Tuning a nanobody against a Paenibacillus lipase-type protein

The starting design is a 123-residue nanobody that sits against a fungal lipase-type domain-containing protein from Paenibacillus, mainly through CDR2, CDR3 and nearby framework. All structures and binding outcomes here are computed, not measured.

Target: MTIASNRAIQLAAIVYQAIRQYNNNGKFKLPPGYKLAAVLGSKEVPYLGFILESGKSIVIALRGTAAVSELKRDLQFDQIPFPFVRNAGLTHRGFTELYASALREPIMSYLNKASPKKRLYLAGHSIGGSLVTLCALDLVYHTPFKQPVVYTFGAPKAGNPDFVRQFNRRIKHSTHIANRYDFVPLLPPSFDKTVYRHVRYRYLIRFQNKGLRGSHSIKSYYKELVRRRAGRSRPYYNGSPKGLLSAP

Starting nanobody: QVQLVESGGGLAQAGGSLRLSCAASGRISSNWAMAWFRQPPGKEREFVAAGIKPFDMKYYADSVKGRFTISRDNAKNTVYLQMNSLKPEDTAVYYCAAKNLTHDTDSRYFSYWGQGTQVTVSS

Folding the sequences together gives this model.
């Protein structure tokens, strides 16, 4: 069992606290050794997540439960040129606009003042996973943090093959965990001239709980990752014979 | 094996309405995308609308958003396209298409297609 399994479990637990923050009027449980550096969101979309800071690390964690509901009616497959990095392909319009309006400025402002010697982690669930994927590429061009570590859980696809190529070239440490029975990572589907692809590295795990929500929730992802570490099982994943969470 | 049969096409006046149906045979289950495409005269086929089960996710091209509604009757294994406020630009052959998302998450292609139904909108 690799050290990456513990990192994925810790980041899933931290992302779970972003959902608790949303559900409990800003209250959540800080991990030991971390302080709350910023609350992320806007008046229109409060409590999207937070920035935590320790002596050695910065964690940006984004939730996604309400974002999935917002996709249901009005998710267009529309793509726009990624506005924050030249020649970086096309990204999902809605995710890009939400990142731009609610997240970008506070994140960039914080990171450009923070110590660049700290390890930067980005973690997100569902829509929050796609938002940290966009953020990761943006920040490597616009902050001193050139090697962020990205984890996502049940995230939809964020952009087209050109975006994926640019992300994969610049982001070396990226782990995208998807449950086989979770429908959300299948979205948006590619249609005819509009193509969506996942960034690397994708890891498929398998668990099936009651209802589709039970197969998608960050709590279920966390519990399954804990179970797999305790059982020492190898997850089934796309494109690599390595075990679950073999992050570089 | 899945077969798709469209119906409900025909002639409408601008501002009018039509409802297209797509009856599916064979095994259609929860993780299928069902979609409508159209091919205007002399132009390439283009996306119109798609419905994804679960969560009742619906997607529309900008040119039809607010005017067209996709819906699904699971008991009849049928997908509908309600077309309101029709314009001459909506004149096309309309195709129903289907794709099993469990097996095909990244391909832009749909695996199953109907033969199409003509919609003509006069000025």

Numbering runs sequentially along each chain, without an antibody scheme. The binder's Phe47, Ala50, Tyr59 and Phe110 gather around target Phe191, while its Asn31, Ile52, Pro54 and Leu101 meet target Phe183. CDR3 adds hydrogen bonds to target Ser190 and Asp192 and a salt bridge to target Lys157. This design is the current lead until a variant improves on it.

1. The variant has tyrosine in place of Ile52, arginine in place of Lys53, tryptophan in place of Arg108 and tyrosine in place of Phe110. In CDR2, Ile52 touches target Phe183, Leu187 and Pro189, and Lys53 has no stable partner; in CDR3, Arg108 grips target Asp192 and joins Phe110 against target Phe191. Introduced together, the substitutions produce a large predicted loss in binding. No reliable pose emerges. Larger rings may crowd the interface, but no single substitution can be blamed.

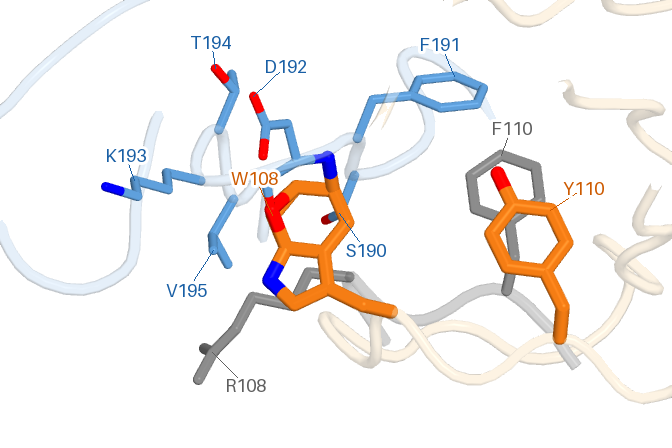
Tryptophan in place of Arg108 and tyrosine in place of Phe110 (old side chains gray, new orange), beside target Ser190 to Val195 (blue). Throughout, dashed lines are the polar contacts of just the one model drawn; some don't hold up in repeat predictions, and the text doesn't count them.

2. Phenylalanine goes in place of Ser107, a CDR3 residue grazing target Ser190 and Arg197. Predicted affinity holds steady, so the lead stands. The ring reaches target Pro189 and Phe191, but binder Asp106 loses its salt bridge and binder Lys99 a hydrogen bond, which may cancel the benefit.

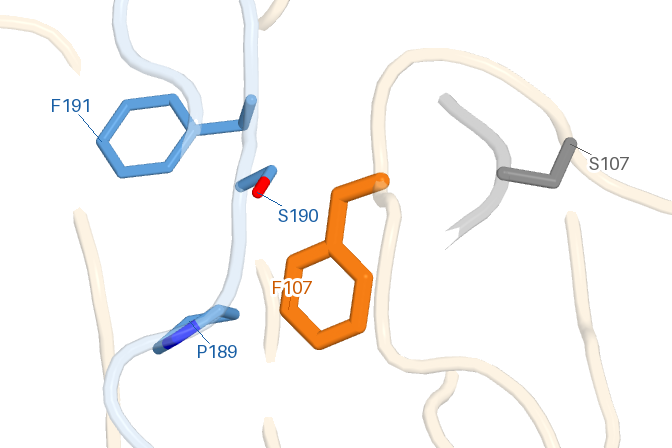
Phenylalanine in place of Ser107 near target Pro189 and Phe191, with the old binder overlaid on the new pose.

3. Asparagine goes in place of Asp106, the CDR3 partner of target Lys157. This variant keeps its modelled affinity and is not adopted. Asparagine hydrogen-bonds to that lysine, suggesting that a neutral polar group can stand in for the charge.

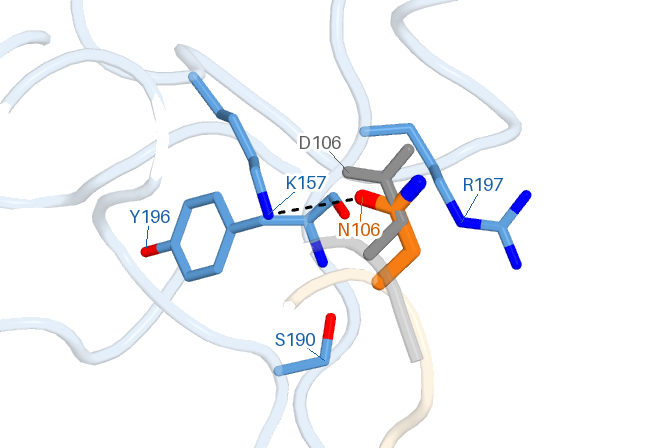
Asparagine in place of Asp106, with target Lys157, Ser190 and Arg197.

4. Valine goes in place of Tyr59, which lies in CDR2 against target Leu75, Gln76 and Phe191. The substitution produces no net change in predicted binding, and tyrosine stays. Valine and binder Ile52 and Met57 now touch target Phe77, perhaps compensating for the missing ring.

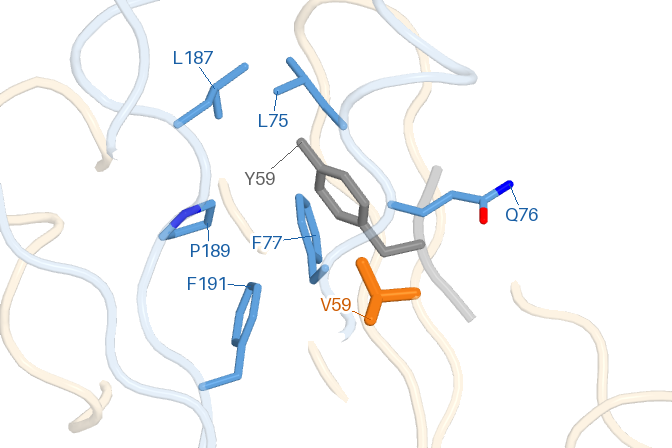
Valine in place of Tyr59, with target Leu75, Phe77 and Phe191.

5. Serine goes in place of Thr105 in CDR3, which touches target Leu186 and bonds through its backbone to target Lys157. Computed affinity goes up, making this the current lead. Serine adds hydrogen bonds to target Lys157 and the backbones of Leu186 and Ser190. Dropping the methyl group probably lets the loop settle closer.

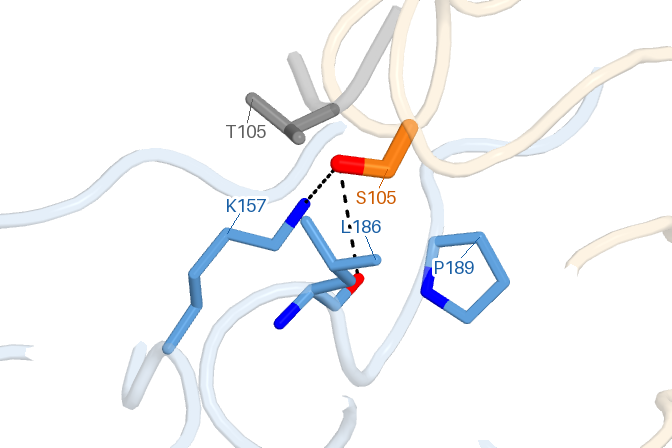
Serine in place of Thr105, with target Lys157, Leu186 and Pro189.

6. This variant combines leucine in place of both Asn31 (CDR1) and Thr102 (CDR3), aspartate in place of Ser105 and tyrosine in place of Arg108. The old residues meet target Phe183, Leu186 (faintly), Lys157 and Asp192, respectively. The variant loses predicted affinity and is dropped. The pose shifts, Leu31 finds no lasting contact, and the hydrogen bonds from positions 105 and 108 disappear. Those losses plausibly matter, but their effects cannot be separated.

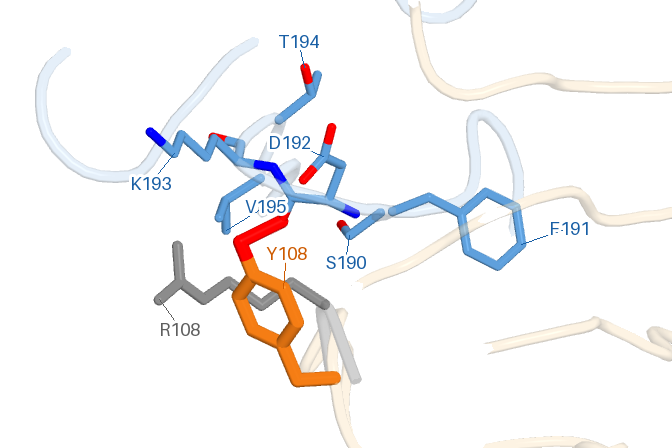
Tyrosine in place of Arg108, with target Asp192 and Val195.

7. Tryptophan goes in place of Thr102, which only brushes target Leu186. It produces no net change in modelled binding and is left out. The indole spreads across target Tyr181, Asp182, Phe183 and Leu186, so more contact need not mean a better design.

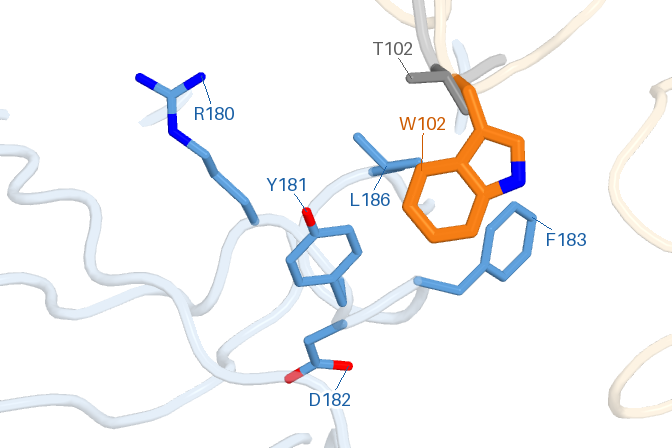
Tryptophan in place of Thr102, with target Tyr181, Phe183 and Leu186.

8. Methionine goes in place of Asp106, which pairs with target Lys157 and leans on target Arg197. Expected affinity goes down, so aspartate stays. Methionine still reaches the arginine but makes no bond to the lysine, which also loses its hydrogen bond to the backbone of binder Ser105. Since asparagine is tolerated, the likely requirement is a polar partner for that lysine.

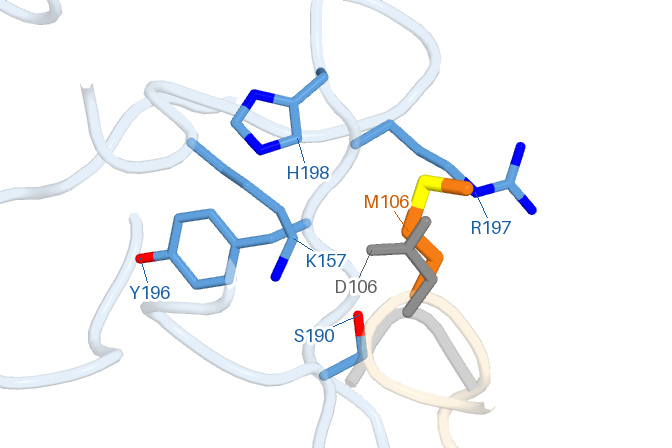
Methionine in place of Asp106, with target Lys157 and Arg197.

9. Proline goes in place of Ser30, a CDR1 residue without a consistent target contact. The proline variant gains predicted affinity and becomes the current lead. Proline also stays clear of the target, but binder Asn31 now meets target Leu186 and binder His103 bonds to the backbone of target Arg180, while some hydrophobic contacts lapse. The effect looks indirect, perhaps through a stiffer CDR1.

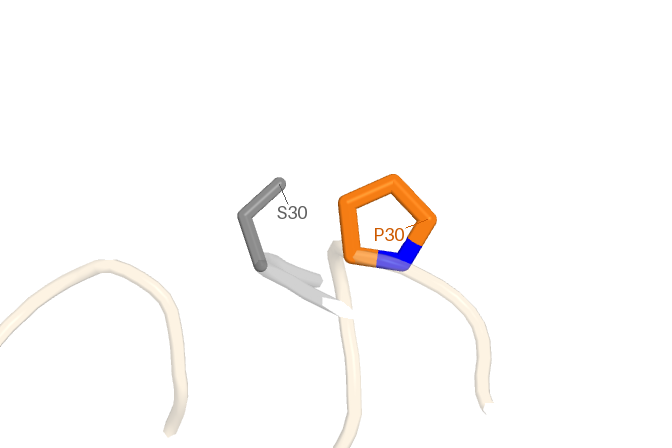
Proline in place of Ser30, with no target residue near enough to draw.

10. Threonine goes in place of Ile52, which now rests on target Pro189. This produces no net change in computed binding, and isoleucine remains. Threonine keeps that contact and adds target Phe183, so a smaller branched side chain apparently suffices.

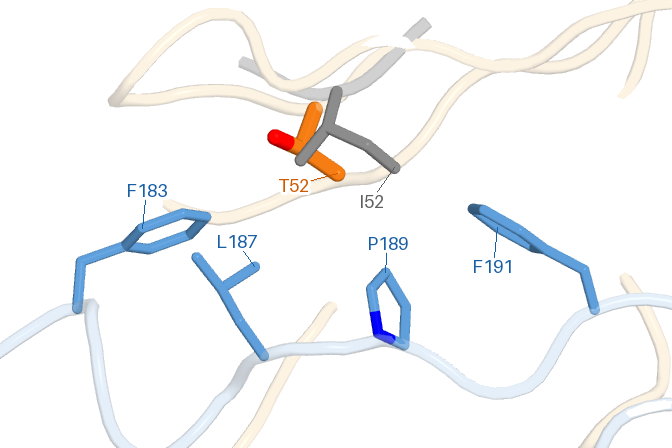
Threonine in place of Ile52, with target Phe183 and Pro189.

11. Arginine goes in place of Leu101, a CDR3 residue against target Leu186. Predicted affinity goes down sharply, and leucine is retained. Arginine finds no stable partner, and the contacts that binder Asn31 and His103 gained with Pro30 vanish. A long, charged side chain probably suits this hydrophobic patch poorly.

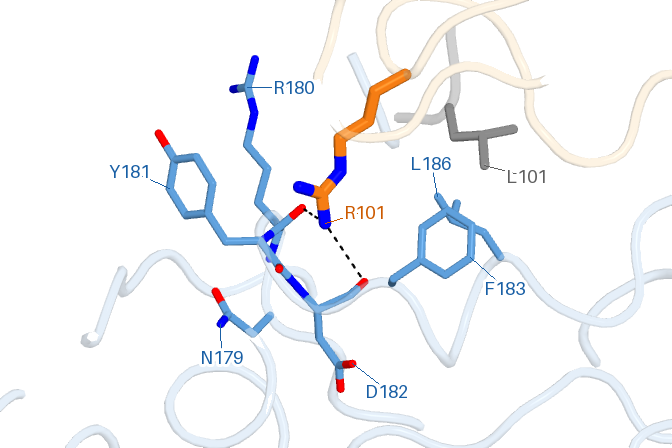
Arginine in place of Leu101 near target Arg180, Phe183 and Leu186, with the old binder overlaid on the new pose.

12. Phenylalanine goes in place of Asp56 in CDR2, which lightly touches target Lys72. The variant keeps its predicted affinity and is not carried forward. The ring makes no persistent contact, so it may simply face solvent.

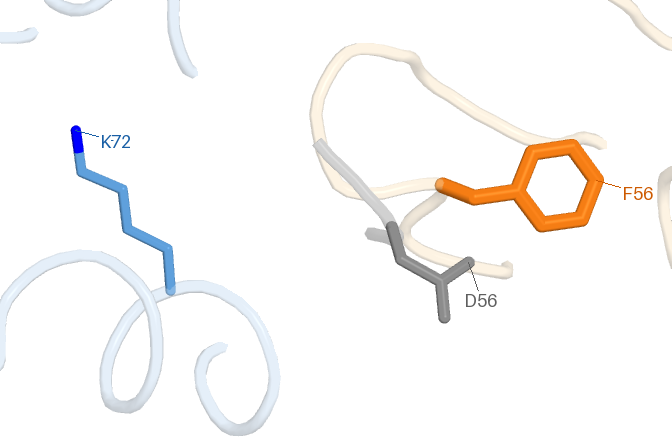
Phenylalanine in place of Asp56, with target Lys72.

13. Tyrosine goes in place of Ser107, which skims target Ser190. Introduced into the current lead, it produces a loss in modelled binding and is discarded. Tyrosine only grazes the target, and binder Asp106 loses its salt bridge. Phenylalanine also costs that bridge, in an earlier background, but seats its ring, which may explain the difference.

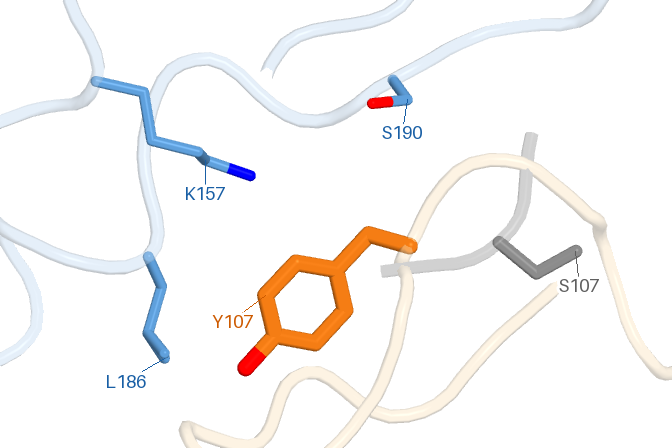
Tyrosine in place of Ser107, with target Lys157, Leu186 and Ser190.

14. This variant has threonine in place of both Asn31 and Lys58, valine in place of Pro54 and arginine in place of Thr102. Asn31 and, faintly, Thr102 touch target Leu186; in CDR2, Pro54 meets target Phe183 and Lys58 has no regular partner. Computed affinity goes up, and this becomes the current lead. Thr31 spans target Phe183 and Leu186, Val54 adds target Leu212, and the Thr58 backbone bonds to target Gln76. Arg102 bonds to the backbone of target Arg180 despite their like charges. Better hydrophobic coverage may help, though no substitution is tested alone.

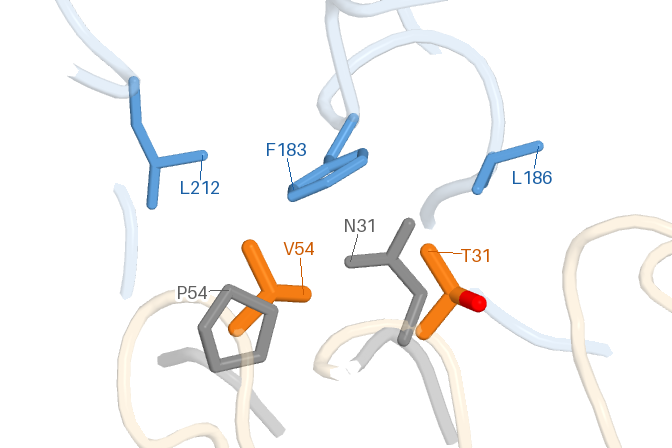
Threonine in place of Asn31 and valine in place of Pro54, with target Phe183, Leu186 and Leu212.

15. Valine goes in place of Arg108, which touches target Val195 and shares a backbone hydrogen bond with target Asp192. The variant keeps its expected affinity, leaving the lead unchanged. Valine lies along target Ser190, Phe191 and Asp192, suggesting that the positive charge is dispensable.

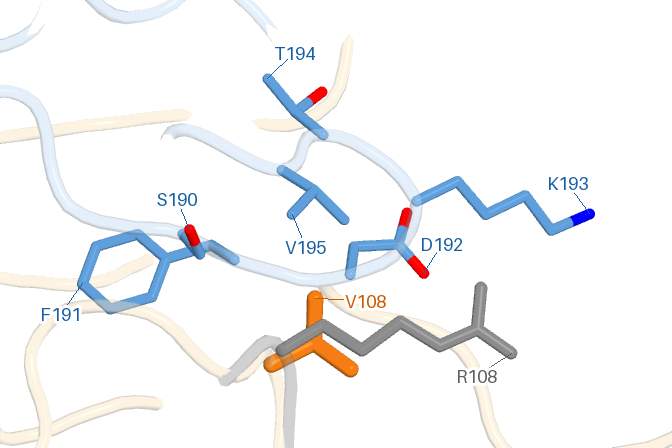
Valine in place of Arg108, with target Ser190, Phe191 and Asp192.

The best design is variant 14, carrying Pro30, Thr31, Val54, Thr58, Arg102 and Ser105. It is predicted to bind far better than the starting design, with a confidently modelled interface.

Final nanobody: QVQLVESGGGLAQAGGSLRLSCAASGRISPTWAMAWFRQPPGKEREFVAAGIKVFDMTYYADSVKGRFTISRDNAKNTVYLQMNSLKPEDTAVYYCAAKNLRHDSDSRYFSYWGQGTQVTVSS

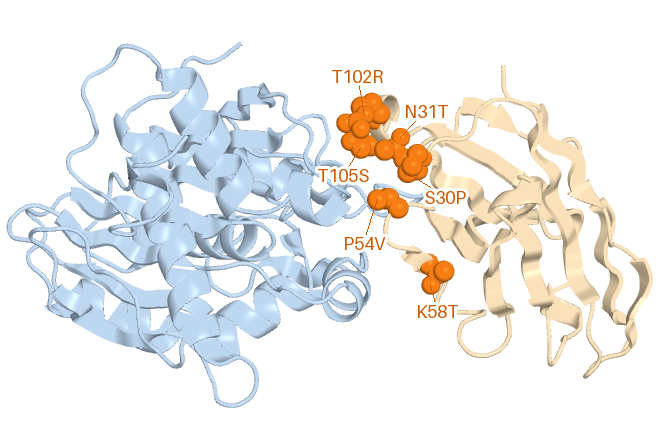
The final complex, with the target pale blue, the binder pale orange and the side chains that differ from the start as orange spheres.

The predictions favor a binder that covers the target's hydrophobic residues: Phe47, Tyr59 and Phe110 as aromatic partners for target Phe191, compact residues at 31 and 54 against target Phe183, Phe55 against target Leu212, and Leu101 on target Leu186. They also favor a polar CDR3 stretch along target Lys157 and Ser190, with serine at 105 and aspartate or asparagine at 106, plus proline at 30 just outside the interface. Binder positions 52, 56, 59, 102 and 108 tolerate some change. The predictions argue against arginine at 101, methionine at 106, tyrosine at 107 and enlarging several interface residues at once.